A nanobody against Paenibacillus signal peptidase I

The site on Paenibacillus signal peptidase I poses a mixed chemical problem. Its exposed strand backbone needs hydrogen-bond partners, while the nonpolar side chains of those strands and a nearby helix need shelter from water. A binding loop has to supply both in one conformation.

Target sequence: MHDIAPLVAGWIDQRGRIELPSFGISMYPLIQQGNVSTFVKVSSEELRIGDVCLFITQQELMVAHRLRAIVTKDGETQYIFKGDTSYANDDPVPYKRIIGRFVRVNRNGVWLTPDHWKFRIFSWLAMHMPKWPGLMNRYIRSRWGHA

Starting nanobody: QVQLVESGGGLVQAGGSLRLSCAVSGRTSSIYSMGWFRQAPGKEREFVAGIRWGSGGPYVADSAKGRFTISRDNAKNSVYLQMDSLKPEDTALYYCAATTYRSSFIIPTAEFYDYWGQGTQVTVSS

Predicted structure:
Amino acid sequence: MHDIAPLVAGWIDQRGRIELPSFGISMYPLIQQGNVSTFVKVSSEELRIGDVCLFITQQELMVAHRLRAIVTKDGETQYIFKGDTSYANDDPVPYKRIIGRFVRVNRNGVWLTPDHWKFRIFSWLAMHMPKWPGLMNRYIRSRWGHA
Amino acid sequence: QVQLVESGGGLVQAGGSLRLSCAVSGRTSSIYSMGWFRQAPGKEREFVAGIRWGSGGPYVADSAKGRFTISRDNAKNSVYLQMDSLKPEDTALYYCAATTYRSSFIIPTAEFYDYWGQGTQVTVSS
Repeated sequence: MHDIAPLVAGWIDQRGRIELPSFGISMYPLIQQGNVSTFVKVSSEELRIGDVCLFITQQELMVAHRLRAIVTKDGETQYIFKGDTSYANDDPVPYKRIIGRFVRVNRNGVWLTPDHWKFRIFSWLAMHMPKWPGLMNRYIRSRWGHA
Repeated sequence: QVQLVESGGGLVQAGGSLRLSCAVSGRTSSIYSMGWFRQAPGKEREFVAGIRWGSGGPYVADSAKGRFTISRDNAKNSVYLQMDSLKPEDTALYYCAATTYRSSFIIPTAEFYDYWGQGTQVTVSS
């Protein structure tokens, strides 16, 4: 009764997409606070490591994080996500918690896609550089925070 | 379990200002974010602005950006919509709404809000 996933999935089925203003910093710099992200339906067969997806965490929070691993446990496929600025993976989730795939972000009136060369570099750094979350969080704090 | 009461609507001339208030009562700890929506006669309900109930910044829809400001006073369990430079096109019934769905996004879609106020009329004359 309190599950937002079917509601958002139904909206996407009817309208083709959902557009959501972001509030958090977990996907900085790809998705910045106040940017509007577009998500579309995605099948389990279409999902690829590195995709950014809208999903419900085991803690019942709707977020957009990056797919880091697909694993099989006891015959059941599980998906492991992580925010680009997060220090730890999210708890694994089944496909039913995945609502959609990120396809573009609006930043101050300009639409940007993840295949833009800058975002491909940032995506690679987020996936492969262990100190990337620390660097990004330090930059975010110096720009908007208490040093 | 959560009750929302809007106030501050009225008649104002174009270019004028109004401040809407939304008083929140009941199980306020369950609320995750708040929104203001409006509905003009013959039109669909439109998102105006949203704000996270806890910490976090506001989001204002493009139609109101630069003219409207959303804010909150958690000590008073209240959310406000400051409306400046009002236009006749802003004439509508304004609703305060709350959602318990936890999200890293402000949800600009009315279907995702669990609690609604009765609405307060804003009329902007030319």

Structures and outcomes here are all predictions, untested by experiment. Numbering runs sequentially along each chain, with no antibody scheme. Mutations are always in the binder, in CDR2 (the positions in the fifties) or CDR3 (100 onward). Each candidate is built on and compared with the reference, the best design so far.

Candidate 1 combines Y59D and I106R. Tyr59 rests against target Pro21 and Val36, and Ile106 makes a backbone hydrogen bond with Pro21. The predicted outcome is a large loss. Arg106 keeps that bond and adds contacts with target Pro21, Ser22 and Phe23, but Asp59 finds no steady partner. Losing an aromatic cover over nonpolar residues may outweigh the additions.

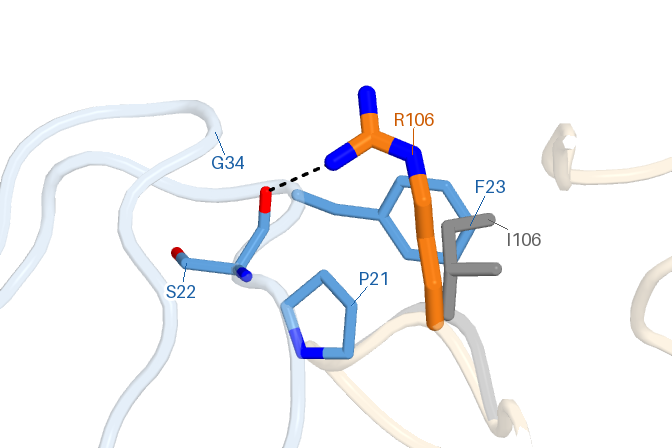
I106R beside target Pro21, Ser22 and Phe23, with the old side chain gray, the new one orange and target residues blue. In every panel, a dashed line is a polar contact in that particular model; the text follows the consensus of the predictions, so the two can differ.

Candidate 2 carries Y59V and P108Y. Both original residues lie against target Pro21, with Tyr59 also reaching Val36. Modelled binding moves sharply downward. No reliable bound arrangement emerges, so there are no contacts to interpret. Valine may be too short at 59, or tyrosine too bulky at 108.

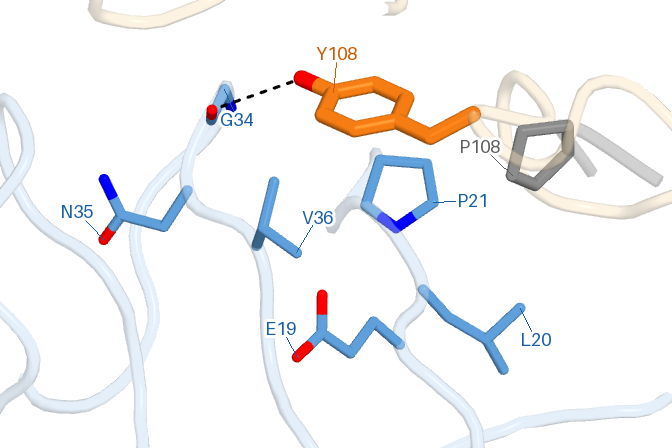
P108Y near target Glu19, Leu20, Pro21 and Val36.

Candidate 3 makes Y101P and F105Y. Tyr101 touches target His2, Ile4 and Leu7, while Phe105 sits in a pocket lined by Leu20, Pro21, Ser22, Phe39, Leu54, Val63 and Ala64. Computed binding shows a large decrease. The binder shifts, Pro101 retains only Ile4, and Tyr59 loses Val36. Tyr105 keeps its neighbours, but burying a hydroxyl among mostly nonpolar groups could be costly, as could constraining the loop with proline.

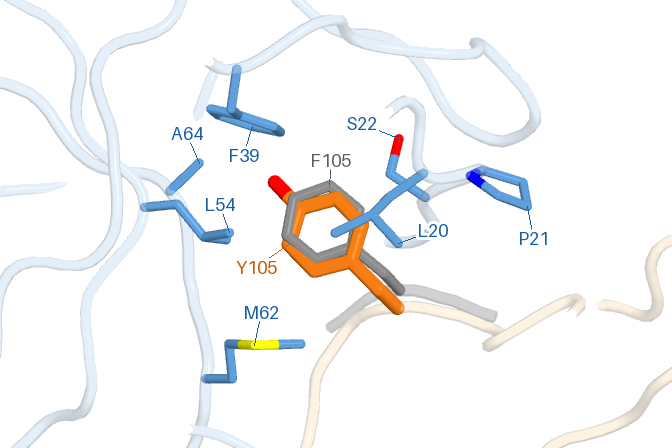
F105Y among target Leu20, Phe39, Leu54 and Ala64.

Candidate 4 pairs R102W with F112E. Arg102 hydrogen-bonds to the backbone of target Gln59, leans on Leu61 and pairs its own backbone with Met62. Phe112 covers Ile4, Leu7 and Val8 on the target helix. The prediction is that binding is far down, and the complex cannot be modelled with confidence. Plausibly, tryptophan cannot replace arginine's hydrogen bonding, and a carboxylate suits the greasy helix face poorly.

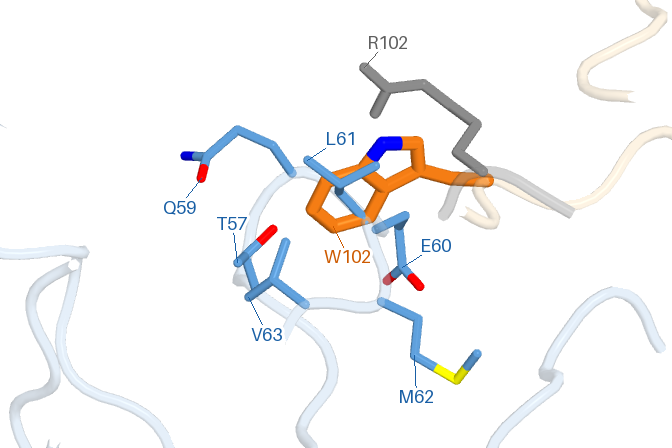
R102W, laid onto the earlier design's pose, near target Gln59, Leu61 and Met62.

Candidate 5 introduces G56A and I106M. Gly56 only grazes target Phe23, and Ile106 has its backbone bond to Pro21. This variant looks like a worse binder than the reference in the model. Met106 keeps the bond and lies against Pro21 and Phe23, Ala56 has no lasting contact, and binder Pro108 trades Pro21 for Leu20. These contacts do not readily explain the decline.

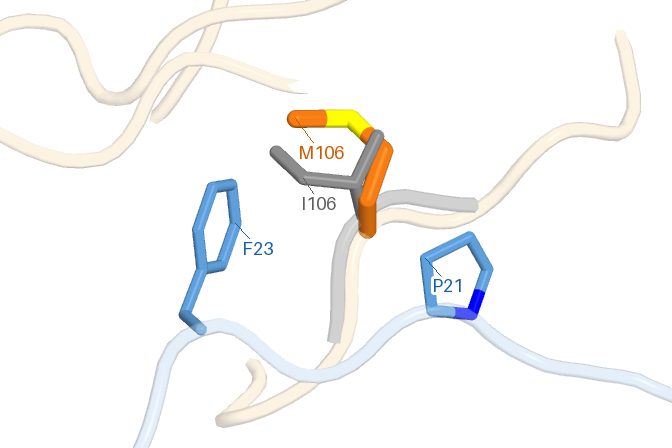
I106M beside target Pro21 and Phe23.

Candidate 6 has G57V and S103W. Gly57 brushes target Phe23 and Gln33, and Ser103 sits against Met62. The pair is expected to weaken the complex greatly. The model settles on no dependable placement for the binder. Both mutations add bulk where there was little, so crowding or backbone strain is a reasonable guess.

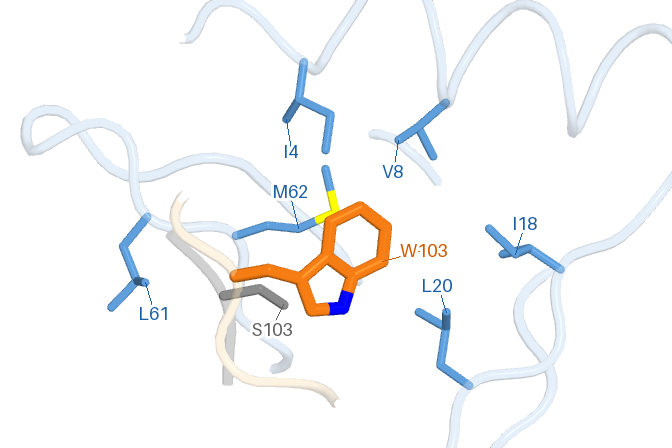
S103W near target Ile4, Leu20, Leu61 and Met62.

Candidate 7 brings together G56F, R102K and I107W. Gly56 is marginally in touch with target Phe23, as Ile107 is with Ile4 and Met62, while Arg102 engages Gln59, Leu61 and Met62. The predicted result for target engagement is a loss. Trp107 reaches Ile4, Val8, Leu20 and Met62, and Phe56 remains peripheral. Lys102 preserves the charge but drops the Gln59 hydrogen bond, which may matter more than the added nonpolar contact.

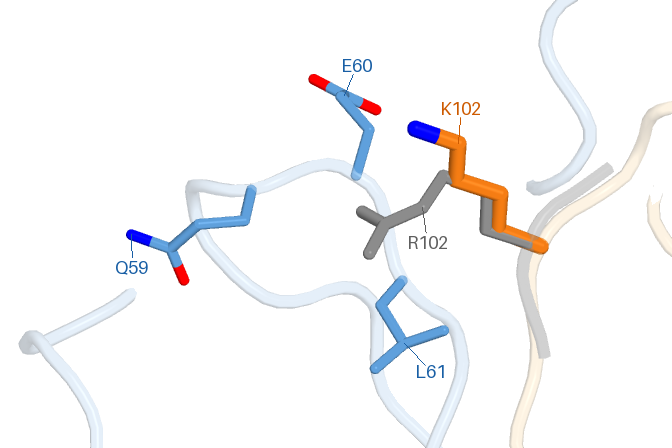
R102K beside target Gln59, Glu60 and Leu61.

Candidate 8 makes P108V and F112Y. Pro108 meets target Pro21, and Phe112 covers Ile4, Leu7 and Val8. Per the model, binding moves steeply downward, leaving no trustworthy complex to inspect. A hydroxyl may be unwelcome against the helix, or valine may alter the loop's shape; the two cannot be separated here.

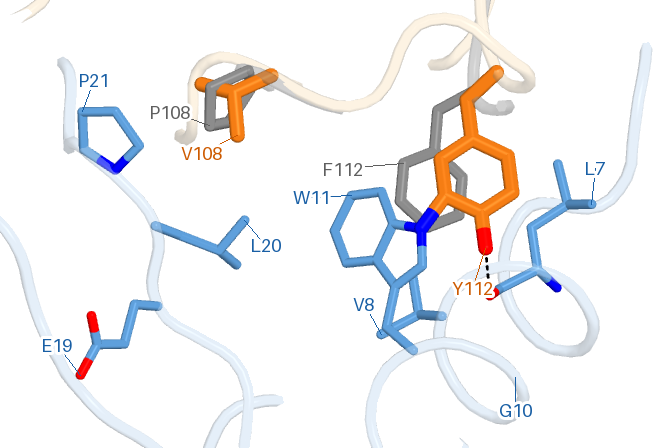
F112Y and P108V near target Leu7, Val8, Trp11 and Pro21.

Candidate 9 combines I107L and T109P. Ile107 skims target Ile4 and Met62, and Thr109 rests on Trp11. Computed binding increases. Leu107 settles against Ile4 and Pro109 stays on Trp11. Elsewhere, binder Tyr101 gains Asp3, Ile106 gains side-on contact with Pro21, and Glu111 reaches Trp11. Proline may stiffen the loop in a useful shape while leucine fits the helix better. Both mutations carry forward into the new reference.

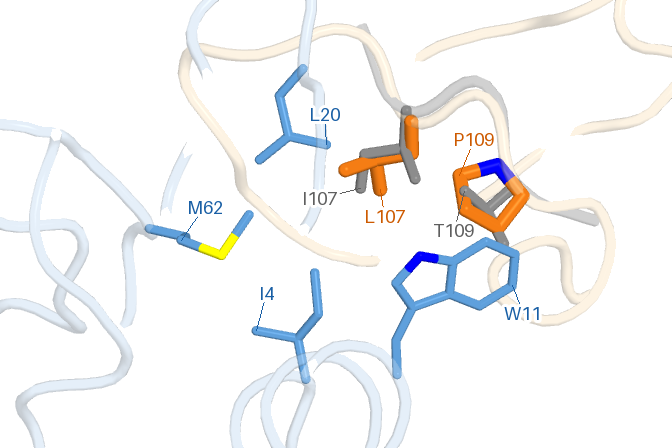
I107L and T109P with target Ile4, Trp11, Leu20 and Met62.

Candidate 10 carries T100R, S104E and P108T. In the reference, Thr100 hydrogen-bonds to target His2, Ser104 bonds to the backbone of Phe23 and Met62, and Pro108 touches Pro21. The model puts binding up. Glu104 keeps the backbone pairing, extends it to Gly24, hydrogen-bonds to Ser26 and contacts Val63. Thr108 stays on Pro21, Arg100 has no steady partner, and Tyr59 loses Val36. Glutamate's longer reach is a plausible cause, though it is not tested alone. All three mutations join the reference.

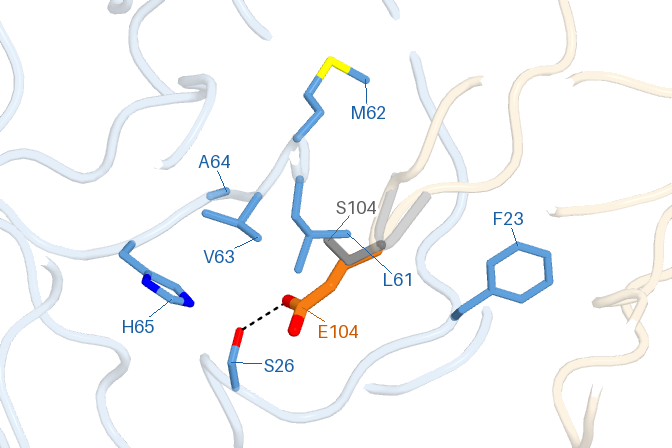
S104E among target Phe23, Ser26, Met62 and Val63.

Candidate 11 introduces R52F and Y101F. Arg52 lies against target Phe23, and Tyr101 against Asp3, Ile4 and Leu7. The variant is predicted to be a better binder than the reference. Phe52 keeps Phe23, which binder Tyr59 now also touches, and Phe101 keeps Ile4 and Leu7. Glu104 loses its Gly24 bond and Leu107 loses Ile4, so the gain probably reflects a better match of nonpolar surfaces. This becomes the reference, with both mutations retained.

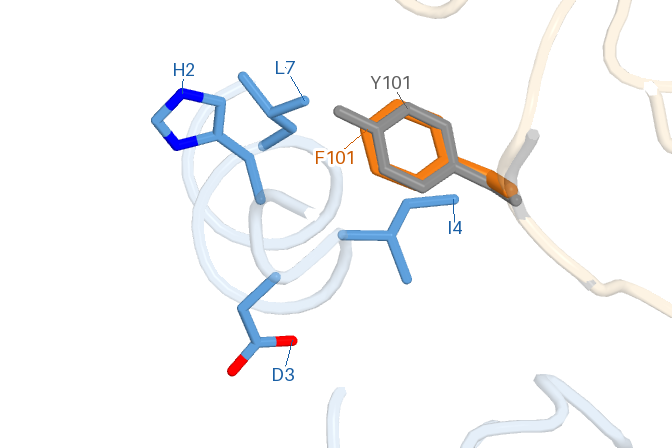
Y101F beside target His2, Asp3, Ile4 and Leu7.

Candidate 12 pairs P58S with F112L. Pro58 grazes target Phe23, while Phe112 now spans Leu7, Val8, Trp11 and Ile18. The complex is expected to stay about as strong. Ser58 remains marginal, and Leu112 holds only Leu7 and Val8. Binder Phe101 picks up Asp3 and Thr108 hydrogen-bonds to the Glu19 backbone, perhaps compensating. The reference is unchanged.

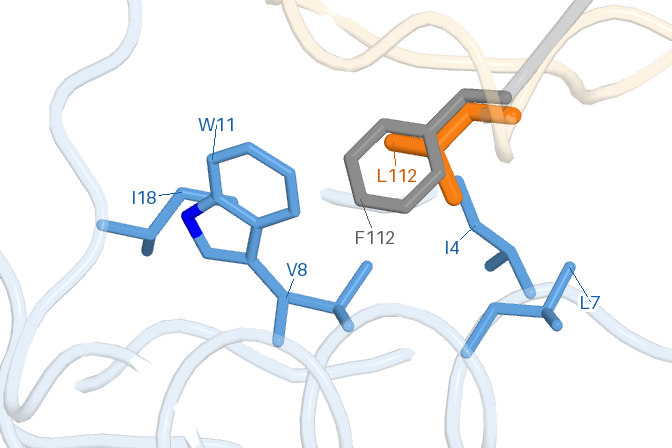
F112L near target Leu7, Val8, Trp11 and Ile18.

Candidate 13 makes R102L, S103N and F105Y. Arg102 engages target Gln59, Leu61 and Met62, Ser103 adjoins Met62, and Phe105 fills its pocket. The predicted outcome is a large loss. Leu102 keeps Leu61 but forfeits the hydrogen bonds to Gln59 and Met62. Asn103 still touches Met62, and Tyr105 loses Ala64. Weaker backbone pairing and a buried hydroxyl are both likely contributors.

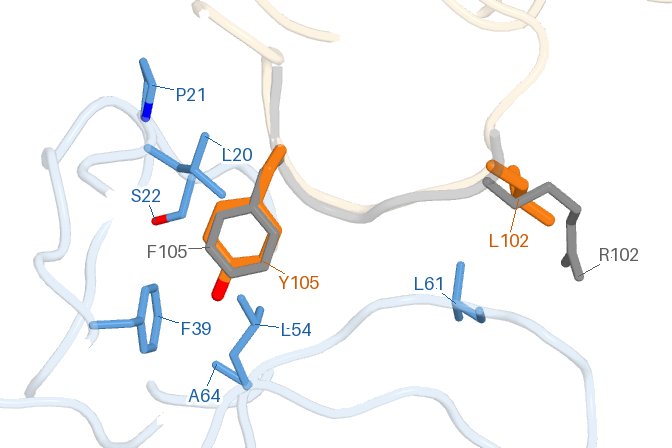
F105Y and R102L with target Leu20, Phe39, Leu54, Leu61 and Ala64.

Candidate 14 has I106Q, T108K and F112I. Ile106 contacts target Pro21 and Phe23, Thr108 touches Pro21, and Phe112 spans Leu7, Val8, Trp11 and Ile18. Modelled binding moves far downward. Gln106 keeps its backbone bond but loses Phe23, Lys108 stays on Pro21, and Ile112 reaches only Ile4 and Leu7. Binder Glu111 also leaves Trp11. Thinner nonpolar coverage in several places may add up.

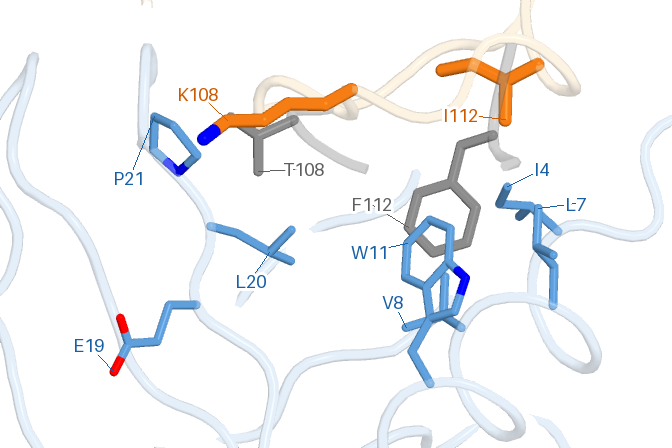
F112I and T108K near target Ile4, Leu7, Trp11 and Pro21.

Candidate 15 combines G57R and S103N. Gly57 brushes target Phe23, and Ser103 sits against Met62. Computed binding shows a large decrease. Arg57 only skims Phe23 and Gln33, Asn103 keeps Met62, and binder Arg100 gains His2. The contacts leave the drop unexplained, although every enlargement tried at 57 or 103 accompanies a large predicted loss.

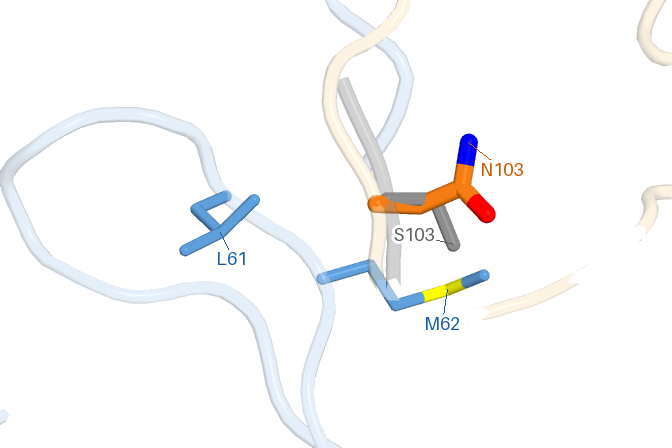
S103N beside target Leu61 and Met62.

The best design overall is candidate 11, which carries R52F, T100R, Y101F, S104E, I107L, P108T and T109P. Its interface is modelled with confidence, and its predicted binding is far better than that of the start.

Final nanobody: QVQLVESGGGLVQAGGSLRLSCAVSGRTSSIYSMGWFRQAPGKEREFVAGIFWGSGGPYVADSAKGRFTISRDNAKNSVYLQMDSLKPEDTALYYCAATRFRSEFILTPAEFYDYWGQGTQVTVSS

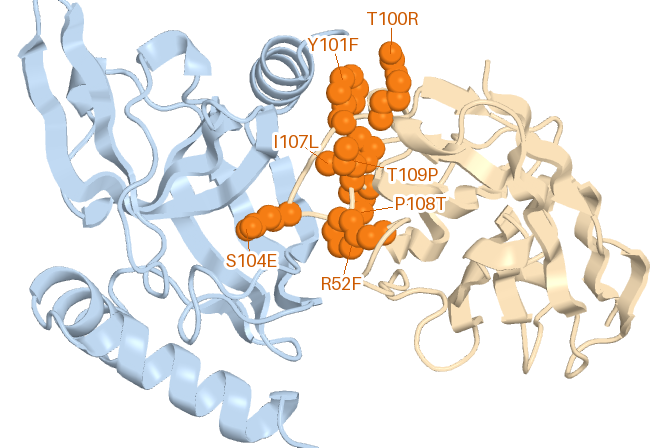
The whole final complex, with the target pale blue, the binder pale orange and side chains that differ from the start as orange spheres.

The predictions favor a CDR3 whose backbone pairs with the target: binder 102 with Met62, 104 with Phe23 and Met62, and 106 with Pro21. Along this stretch they favor arginine at 102 to bond to Gln59, a small serine at 103, glutamate at 104 reaching Val63, phenylalanine at 105 in the nonpolar pocket, and isoleucine at 106.

The target helix appears to want nonpolar cover from binder Phe101, Pro109 and Phe112, with leucine apparently tolerated at 112. At its edge, binder Glu111 forms a salt bridge with target Arg15. Around target Pro21 and Phe23, the favored partners are aromatic rings at 52 and 59 and threonine or proline at 108.

The models argue against tyrosine at 105, polar groups at 112, replacing Arg102 or Tyr59, and enlarging Gly56, Gly57 or Ser103. Since mutations always come in groups, each preference is an inference, and additional contacts alone do not ensure better predicted binding.